# Substitutions in a minibinder against a Fictibacillus SCP2 domain-containing protein

The target is an SCP2 domain-containing protein from Fictibacillus.

Target sequence, possibly one domain of the protein: MLNVSFWENQIARSPYLPLFGIRERPTFHIESERTVIIRYKEGTVPMKISISGDSRDLSLLFEGKEKLSKLLRESRIEFDGAFKQRLKWEAVLFLASQWEELKTTVLFSK

Starting minibinder sequence: SKLEIILALIPAMVALFLEDEEEEEEEEEEEIEEIKERVESALSSSSSVEEALEIARGYLSEIFGPEKAEKIIEKIKELL

A model of the two together, with the target as the first chain:
């Protein structure tokens, strides 16, 4: 089961988004249980990427447990977006494991 | 860990510096991905932050040359 709202909230709290000029909260939207669409702004420029895969691989990716490039190389997900955006989002998503683990621990303890 | 942070930051810093260079060639993308995979493999055997930064310097030097690679490494150190 995809928990898009949880991933959106975790990513929105990442201290690394401003590094890439993303200062407003990105929005995550899911289509057909297998495609996550991320809309955001770099500065004032509206941007969109999409990531498609089965629910397990998407969960691994968005929880920072598996790298975007590895999942792409193994043909487990598809990425639609510019190359530079792929590099940026690989970092944002992989670093989420550091932030997400702290958040998950707090949530589970309550 | 700091090693995982370094691993994740390197491709992001490449993307950031590529925007400043205004480069848009598709062949460059494949070359960068190949170099990235080679460096990621080498980093998996690293046991220290200093060793990881030296490997990253090599990767960045292949893409941007040694002068710019040093600037990028300094920026990465500021983010750690």
């Amino acid at each position: 089961m995809l928990n898009v709202s949880f991933w959106e909230n975790q990513i929105a709290r990442s201290p690394y988004l401003p590094l890439f000029g993303i200062r407003e909260r990105p929005t995550f939207h899911i289509e057909s249980e297998r495609t996550v669409i991320i809309r955001y702004k770099e500065g004032t420029v509206p941007m969109k990427i999409s990531i498609s895969g089965d629910s397990r691989d998407l969960s691994l990716l968005f929880e920072g447990k598996e790298k975007l490039s590895k999942l792409l190389r193994e043909s487990r997900i598809e990425f639609d977006g510019a190359f530079k955006q792929r590099l940026k989002w690989e970092a944002v998503l992989f670093l989420a494991s550091q932030w997400e683990e702290l958040k998950t621990t707090v949530l589970f303890s309550k | 860990s700091k090693l995982e942070i370094i691993l994740a930051l390197i491709p992001a810093m490449v993307a950031l510096f590529l925007e400043d260079e205004e480069e848009e060639e598709e062949e460059e993308e494949e070359e960068i991905e190949e170099i990235k995979e080679r460096v990621e493999s080498a980093l998996s055997s690293s046991s220290s932050v200093e060793e990881a930064l030296e490997i990253a310097r090599g990767y960045l030097s292949e893409i941007f040359g040694p002068e710019k690679a040093e600037k990028i490494i300094e920026k990465i150190k500021e983010l750690l």

Every structure and binding effect described here is predicted by computation rather than measured.

## Candidate 1: A8G and A12G

Both alanines lie in the binder's first helix, where A8 rests against target F94 and L95, and A12 against target F20. With A8G and A12G introduced, predicted affinity rises sharply.

The glycines only graze those residues and target A91, with G12 also brushing target L87. Binder P11 now meets target E90 and A91, and a backbone hydrogen bond forms between binder L7 and target K67, while one between binder L18 and target K84 is lost. Removing the methyl groups probably lets the helix settle closer, though neither substitution can be credited alone. This candidate becomes the parent sequence.

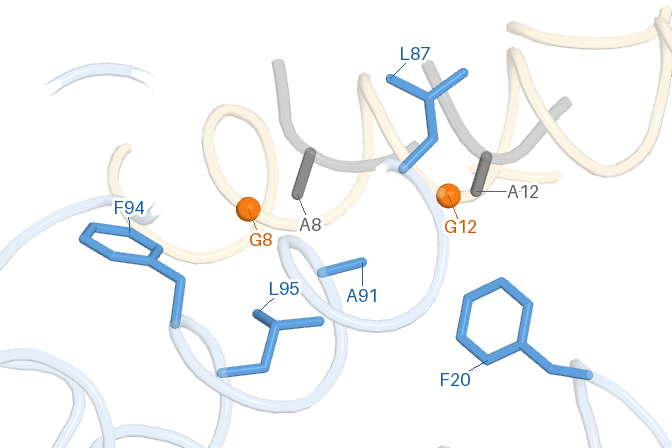
A8G and A12G near target F20, L87, A91, F94 and L95, with old side chains gray, new ones orange and target residues blue. In every panel, a dashed line is a polar contact in that particular model; the text goes by what most predictions agree on, which may be fewer bonds.

## Candidate 2: G8M

Binder G8, which lightly touches target A91, F94 and L95, becomes methionine. G8M greatly weakens predicted affinity for the target.

No reliable bound arrangement emerges, so there are no new contacts to read. A long side chain likely has no room where the helix approaches the target so closely. Glycine stays.

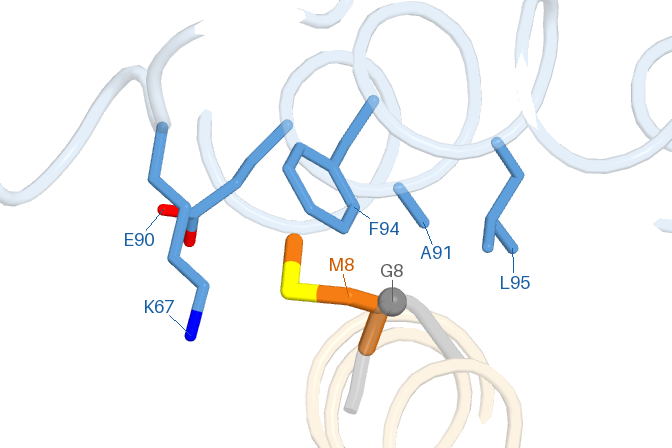
G8M with target K67, E90, A91, F94 and L95.

## Candidate 3: L79A

In the binder's fourth helix, L79 leans on target L19. With the parent sequence as the baseline, L79A keeps modelled affinity about level.

Alanine just brushes target Y16 and L19. Binder M13 gains contact with target F20, while binder L16 loses target L19. Such shifts may offset one another, and the leucine's bulk appears dispensable. The substitution is not kept.

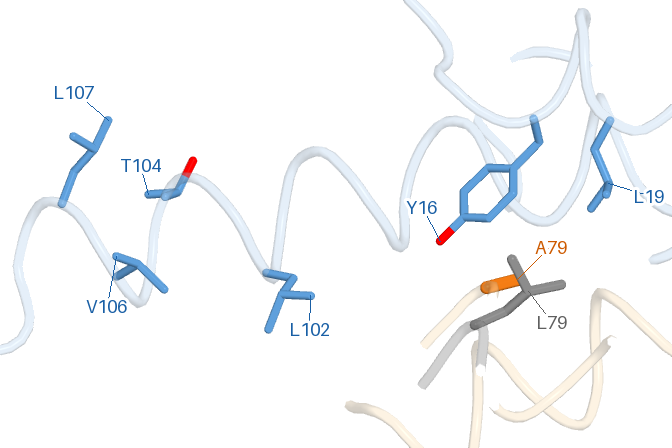
L79A with target Y16, L19, L102, T104, V106 and L107.

## Candidate 4: L7Y

Binder L7, in the first helix, lies against target K67 and F94 and has a backbone hydrogen bond to K67. With L7Y introduced, computed affinity rises.

Tyrosine touches the same residues without that bond. Its broad ring may better cover the phenylalanine and the hydrocarbon stem of the lysine. L7Y joins the parent sequence.

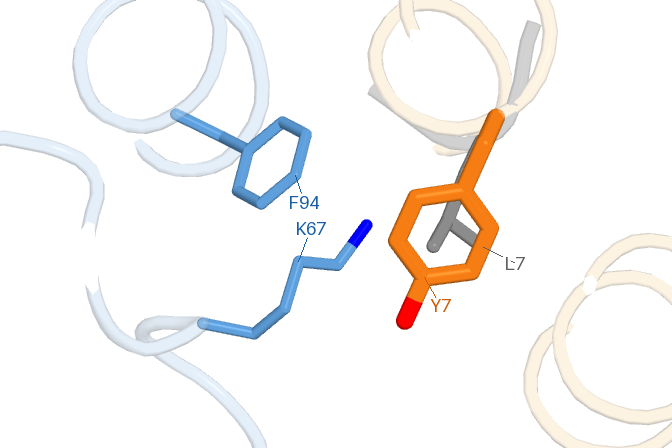
L7Y beside target K67 and F94.

## Candidate 5: E33Y and K36E

In the binder's second helix, E33 forms a salt bridge with target R86 and sits near target E90. Binder K36 bridges to that glutamate, hydrogen-bonds to target S69 and touches target L87. Together, E33Y and K36E weaken predicted affinity.

The tyrosine meets target S69 and R73 and hydrogen-bonds to R86. The new glutamate keeps the S69 bond and pairs with target K67, but puts a negative charge beside E90. Trading attraction for repulsion there is a plausible cost, as is losing the salt bridge at binder position 33. Neither substitution is kept.

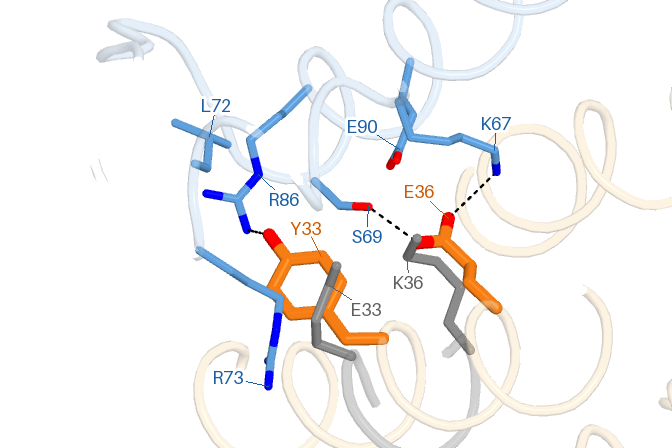
E33Y and K36E with target K67, S69, R73, R86 and E90, the old binder laid onto the new pose.

## Candidate 6: A42K

Binder A42 sits in the second helix and has no lasting contact with the target. Relative to the parent sequence, A42K lowers expected affinity.

Lysine finds no steady partner either, so the contacts do not explain the decline. Alanine stays.

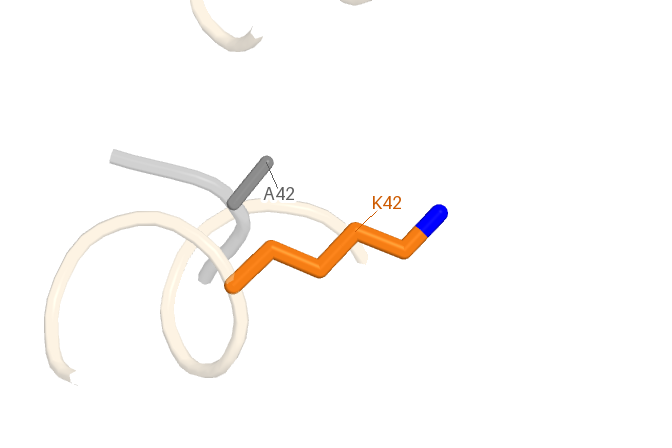
A42K, with no target residue close enough to draw.

## Candidate 7: V14M and K75F

Binder V14, in the first helix, touches target L87, while binder K75, in the fourth, scarcely reaches target L19. With V14M and K75F introduced, predicted affinity holds about steady.

Methionine loses the L87 contact, whereas phenylalanine settles against L19. A hydrophobic gain may cancel a loss, or both may matter little. The parent sequence is unchanged.

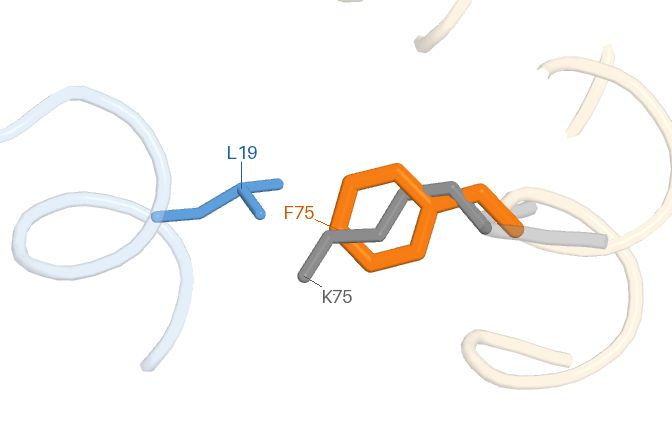
K75F beside target L19.

## Candidate 8: Y7Q and E37R

Binder Y7 covers target K67 and F94, and E37, in the binder's second helix, forms a salt bridge with target R73. The combination of Y7Q and E37R weakens modelled affinity.

Glutamine hydrogen-bonds to K67 but leaves F94. Arginine touches R73 with no salt bridge, and binder K36 loses its hydrogen bond to target S69. The loss of aromatic packing, charge pairing or both could be responsible. The pair is set aside.

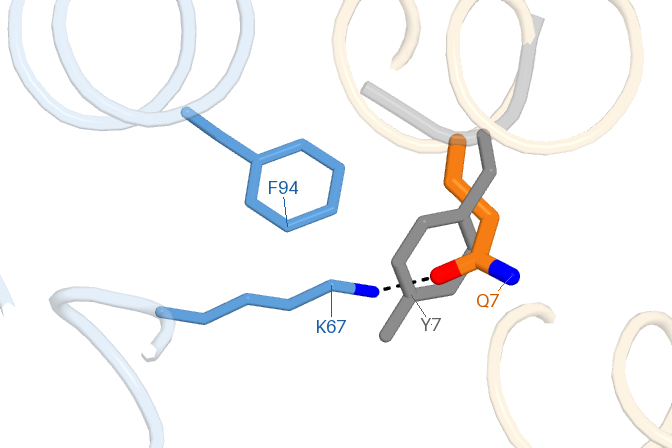
Y7Q beside target K67 and F94.

## Candidate 9: I5T and S46A

In the binder's first helix, I5 grazes target Y16 and L95, while binder S46 lies in a loop without steady target contact. Against the parent sequence, I5T and S46A raise predicted affinity.

Threonine keeps those light contacts and also brushes target Q98, which gains a backbone hydrogen bond with binder S1. The alanine has no lasting partner. A smaller, more polar residue at position 5 may help the binder's N-terminus settle, though its effect is not isolated. Both substitutions are carried forward.

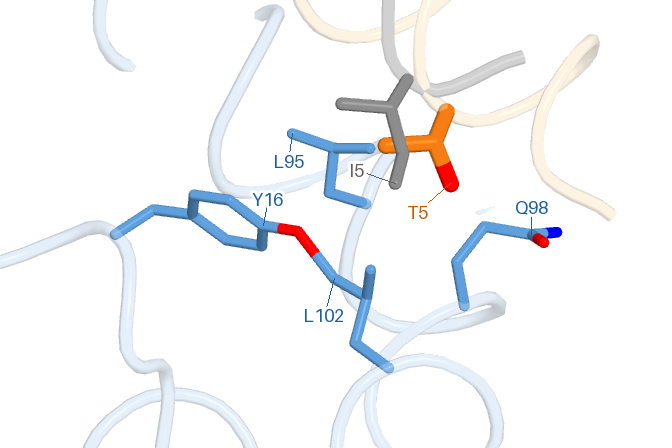
I5T with target Y16, L95, Q98 and L102.

## Candidate 10: L9N and E19I

Both positions belong to the binder's first helix. L9 nestles against target Y16 and L95, and binder E19 pairs with target K88 while lying near the like-charged target E42. L9N with E19I severely weakens computed affinity.

The binder can no longer be placed on the target with confidence. Asparagine probably suits the hydrophobic patch poorly, and isoleucine cannot form a salt bridge, so either could do the damage. Neither is kept.

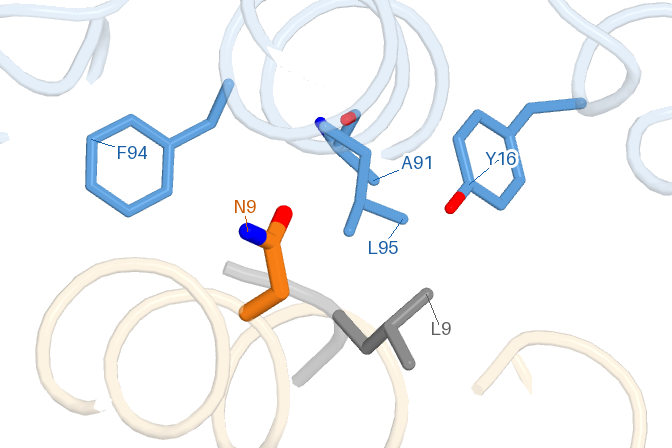
L9N with target Y16, A91, F94 and L95.

## Candidate 11: E25D and S44K

Binder E25 lies in a loop and S44 in the second helix, neither in steady contact with the target. With E25D and S44K introduced, predicted affinity rises.

The new residues also lack lasting target contacts, leaving the gain unexplained. An indirect effect on the binder's shape or charge is possible. Both enter the parent sequence.

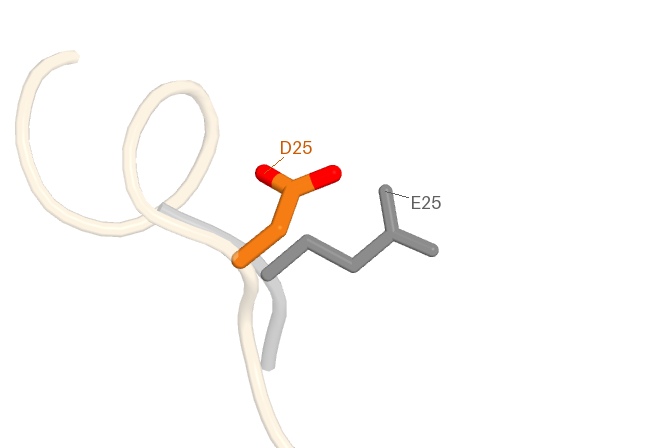
E25D, with no target residue near enough to show.

## Candidate 12: D20M and S45K

Binder D20, in a loop, and S45, in the second helix, have no steady partners on the target. D20M and S45K together weaken expected affinity.

Neither replacement engages the target, but contacts shift elsewhere. Among other changes, binder E24 loses a salt bridge with target K84, while binder L16 and L18 gain contact with target F20 and F83, respectively. The loop may rearrange unfavorably, though the cause is uncertain. The parent sequence stands.

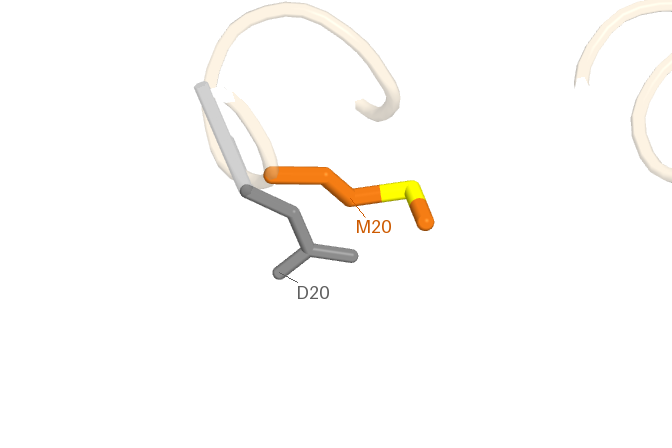
D20M, with no target residue within drawing range.

## Candidate 13: E37D and Y59E

Binder E37 pairs with target R73, while Y59, in the binder's third helix, makes no lasting target contact. With the parent sequence as the baseline, E37D and Y59E leave predicted affinity about where it is.

Aspartate preserves the salt bridge, and the new glutamate has no steady partner. This suggests that charge matters more than length at binder position 37. The pair is not carried forward.

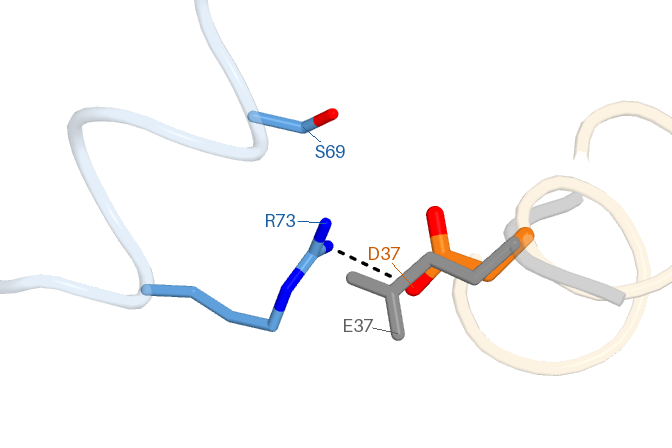
E37D beside target S69 and R73.

## Candidate 14: E4L and G8V

In the binder's first helix, E4 touches and hydrogen-bonds to target Q98, close to the negative target E101. Binder G8 skims target K67, A91, F94 and L95. With E4L and G8V introduced, modelled affinity falls steeply.

No dependable complex is predicted. Branched valine probably crowds position 8, as methionine appears to, although leucine's inability to make a side-chain hydrogen bond to Q98 may contribute. Both are dropped.

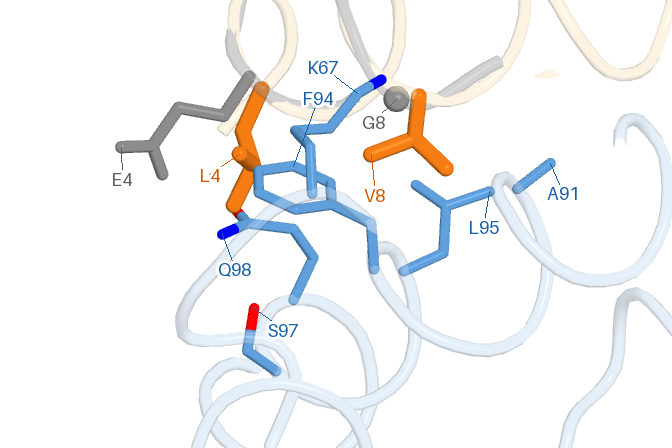
E4L and G8V laid onto the earlier design's pose, with target K67, A91, F94, L95 and Q98.

## Candidate 15: E4Y and A15K

Binder E4 hydrogen-bonds to target Q98, and A15, further along the same helix, fits against target L87 and K88. E4Y with A15K greatly weakens predicted affinity.

Tyrosine leaves Q98 for target F94. Lysine lies against target K84, L87 and K88, bringing its positive charge near that of K88. Some contacts form elsewhere, but binder P11 loses target A91 and binder M13 loses target L19. Charge repulsion and the missing Q98 bond are both plausible causes. Neither substitution is kept.

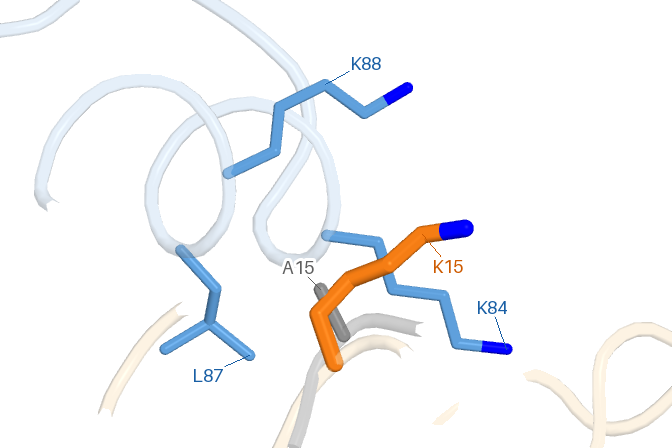
A15K with target K84, L87 and K88.

## Candidate 16: S47K

Binder S47 occupies a loop and has no steady contact with the target. Compared with the parent sequence, S47K keeps computed affinity near baseline.

Lysine makes no lasting contact either, consistent with a tolerant position outside the interface. Serine is retained.

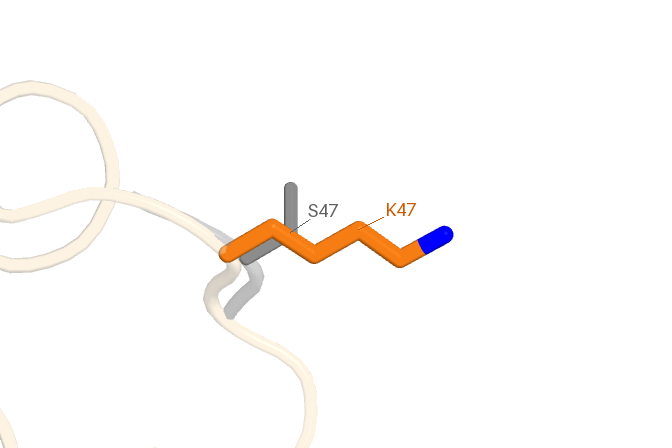
S47K, with no target residue close enough to appear.

## The resulting design

The best design is candidate 11, which carries I5T, L7Y, A8G, A12G, E25D, S44K and S46A. It is predicted to bind far better than the starting minibinder, and its interface is modelled with confidence.

Final sequence: SKLETIYGLIPGMVALFLEDEEEEDEEEEEEIEEIKERVESALKSASSVEEALEIARGYLSEIFGPEKAEKIIEKIKELL

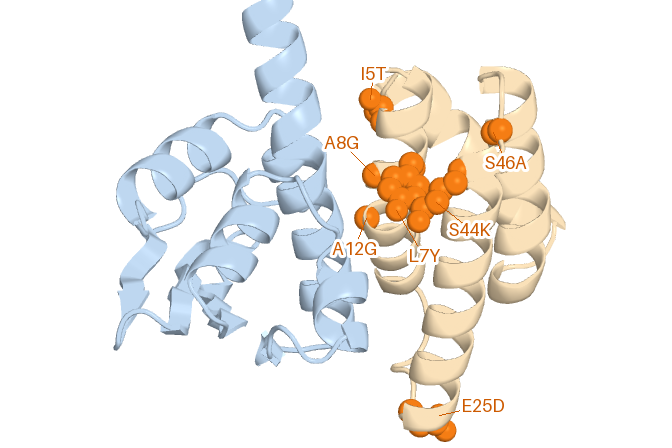
The whole final complex, with the target pale blue, the binder pale orange and side chains that differ from the start as orange spheres.

## What this target wants from a binder

The predictions favor a first helix that lies close against target L87, A91, F94 and L95. Glycines at binder positions 8 and 12 help as a pair, and bulk at position 8 is best avoided. Around them, the favored design uses hydrophobic side chains: an aromatic Y7 on target K67 and F94, L9 on target Y16 and L95, P11 on target L87 and A91, and a small A15 on target L87 and K88. Binder M13 and L16 cover target L19.

Polar partners frame this core. Binder E4 hydrogen-bonds to target Q98, and binder K36 pairs with target E90. The binder's acidic E19, E24, E33, E37 and E40 meet target K88, K84, R86, R73 and K67, respectively, with aspartate also tolerated at position 37.

The predictions disfavor candidates with a polar residue at binder position 9, a hydrophobic one at 4 or 19, a positive charge at 15 or 37, or a negative charge at 36, although each of these lessons comes from paired substitutions. Positions outside the interface can move predicted affinity either way, so they need checking too.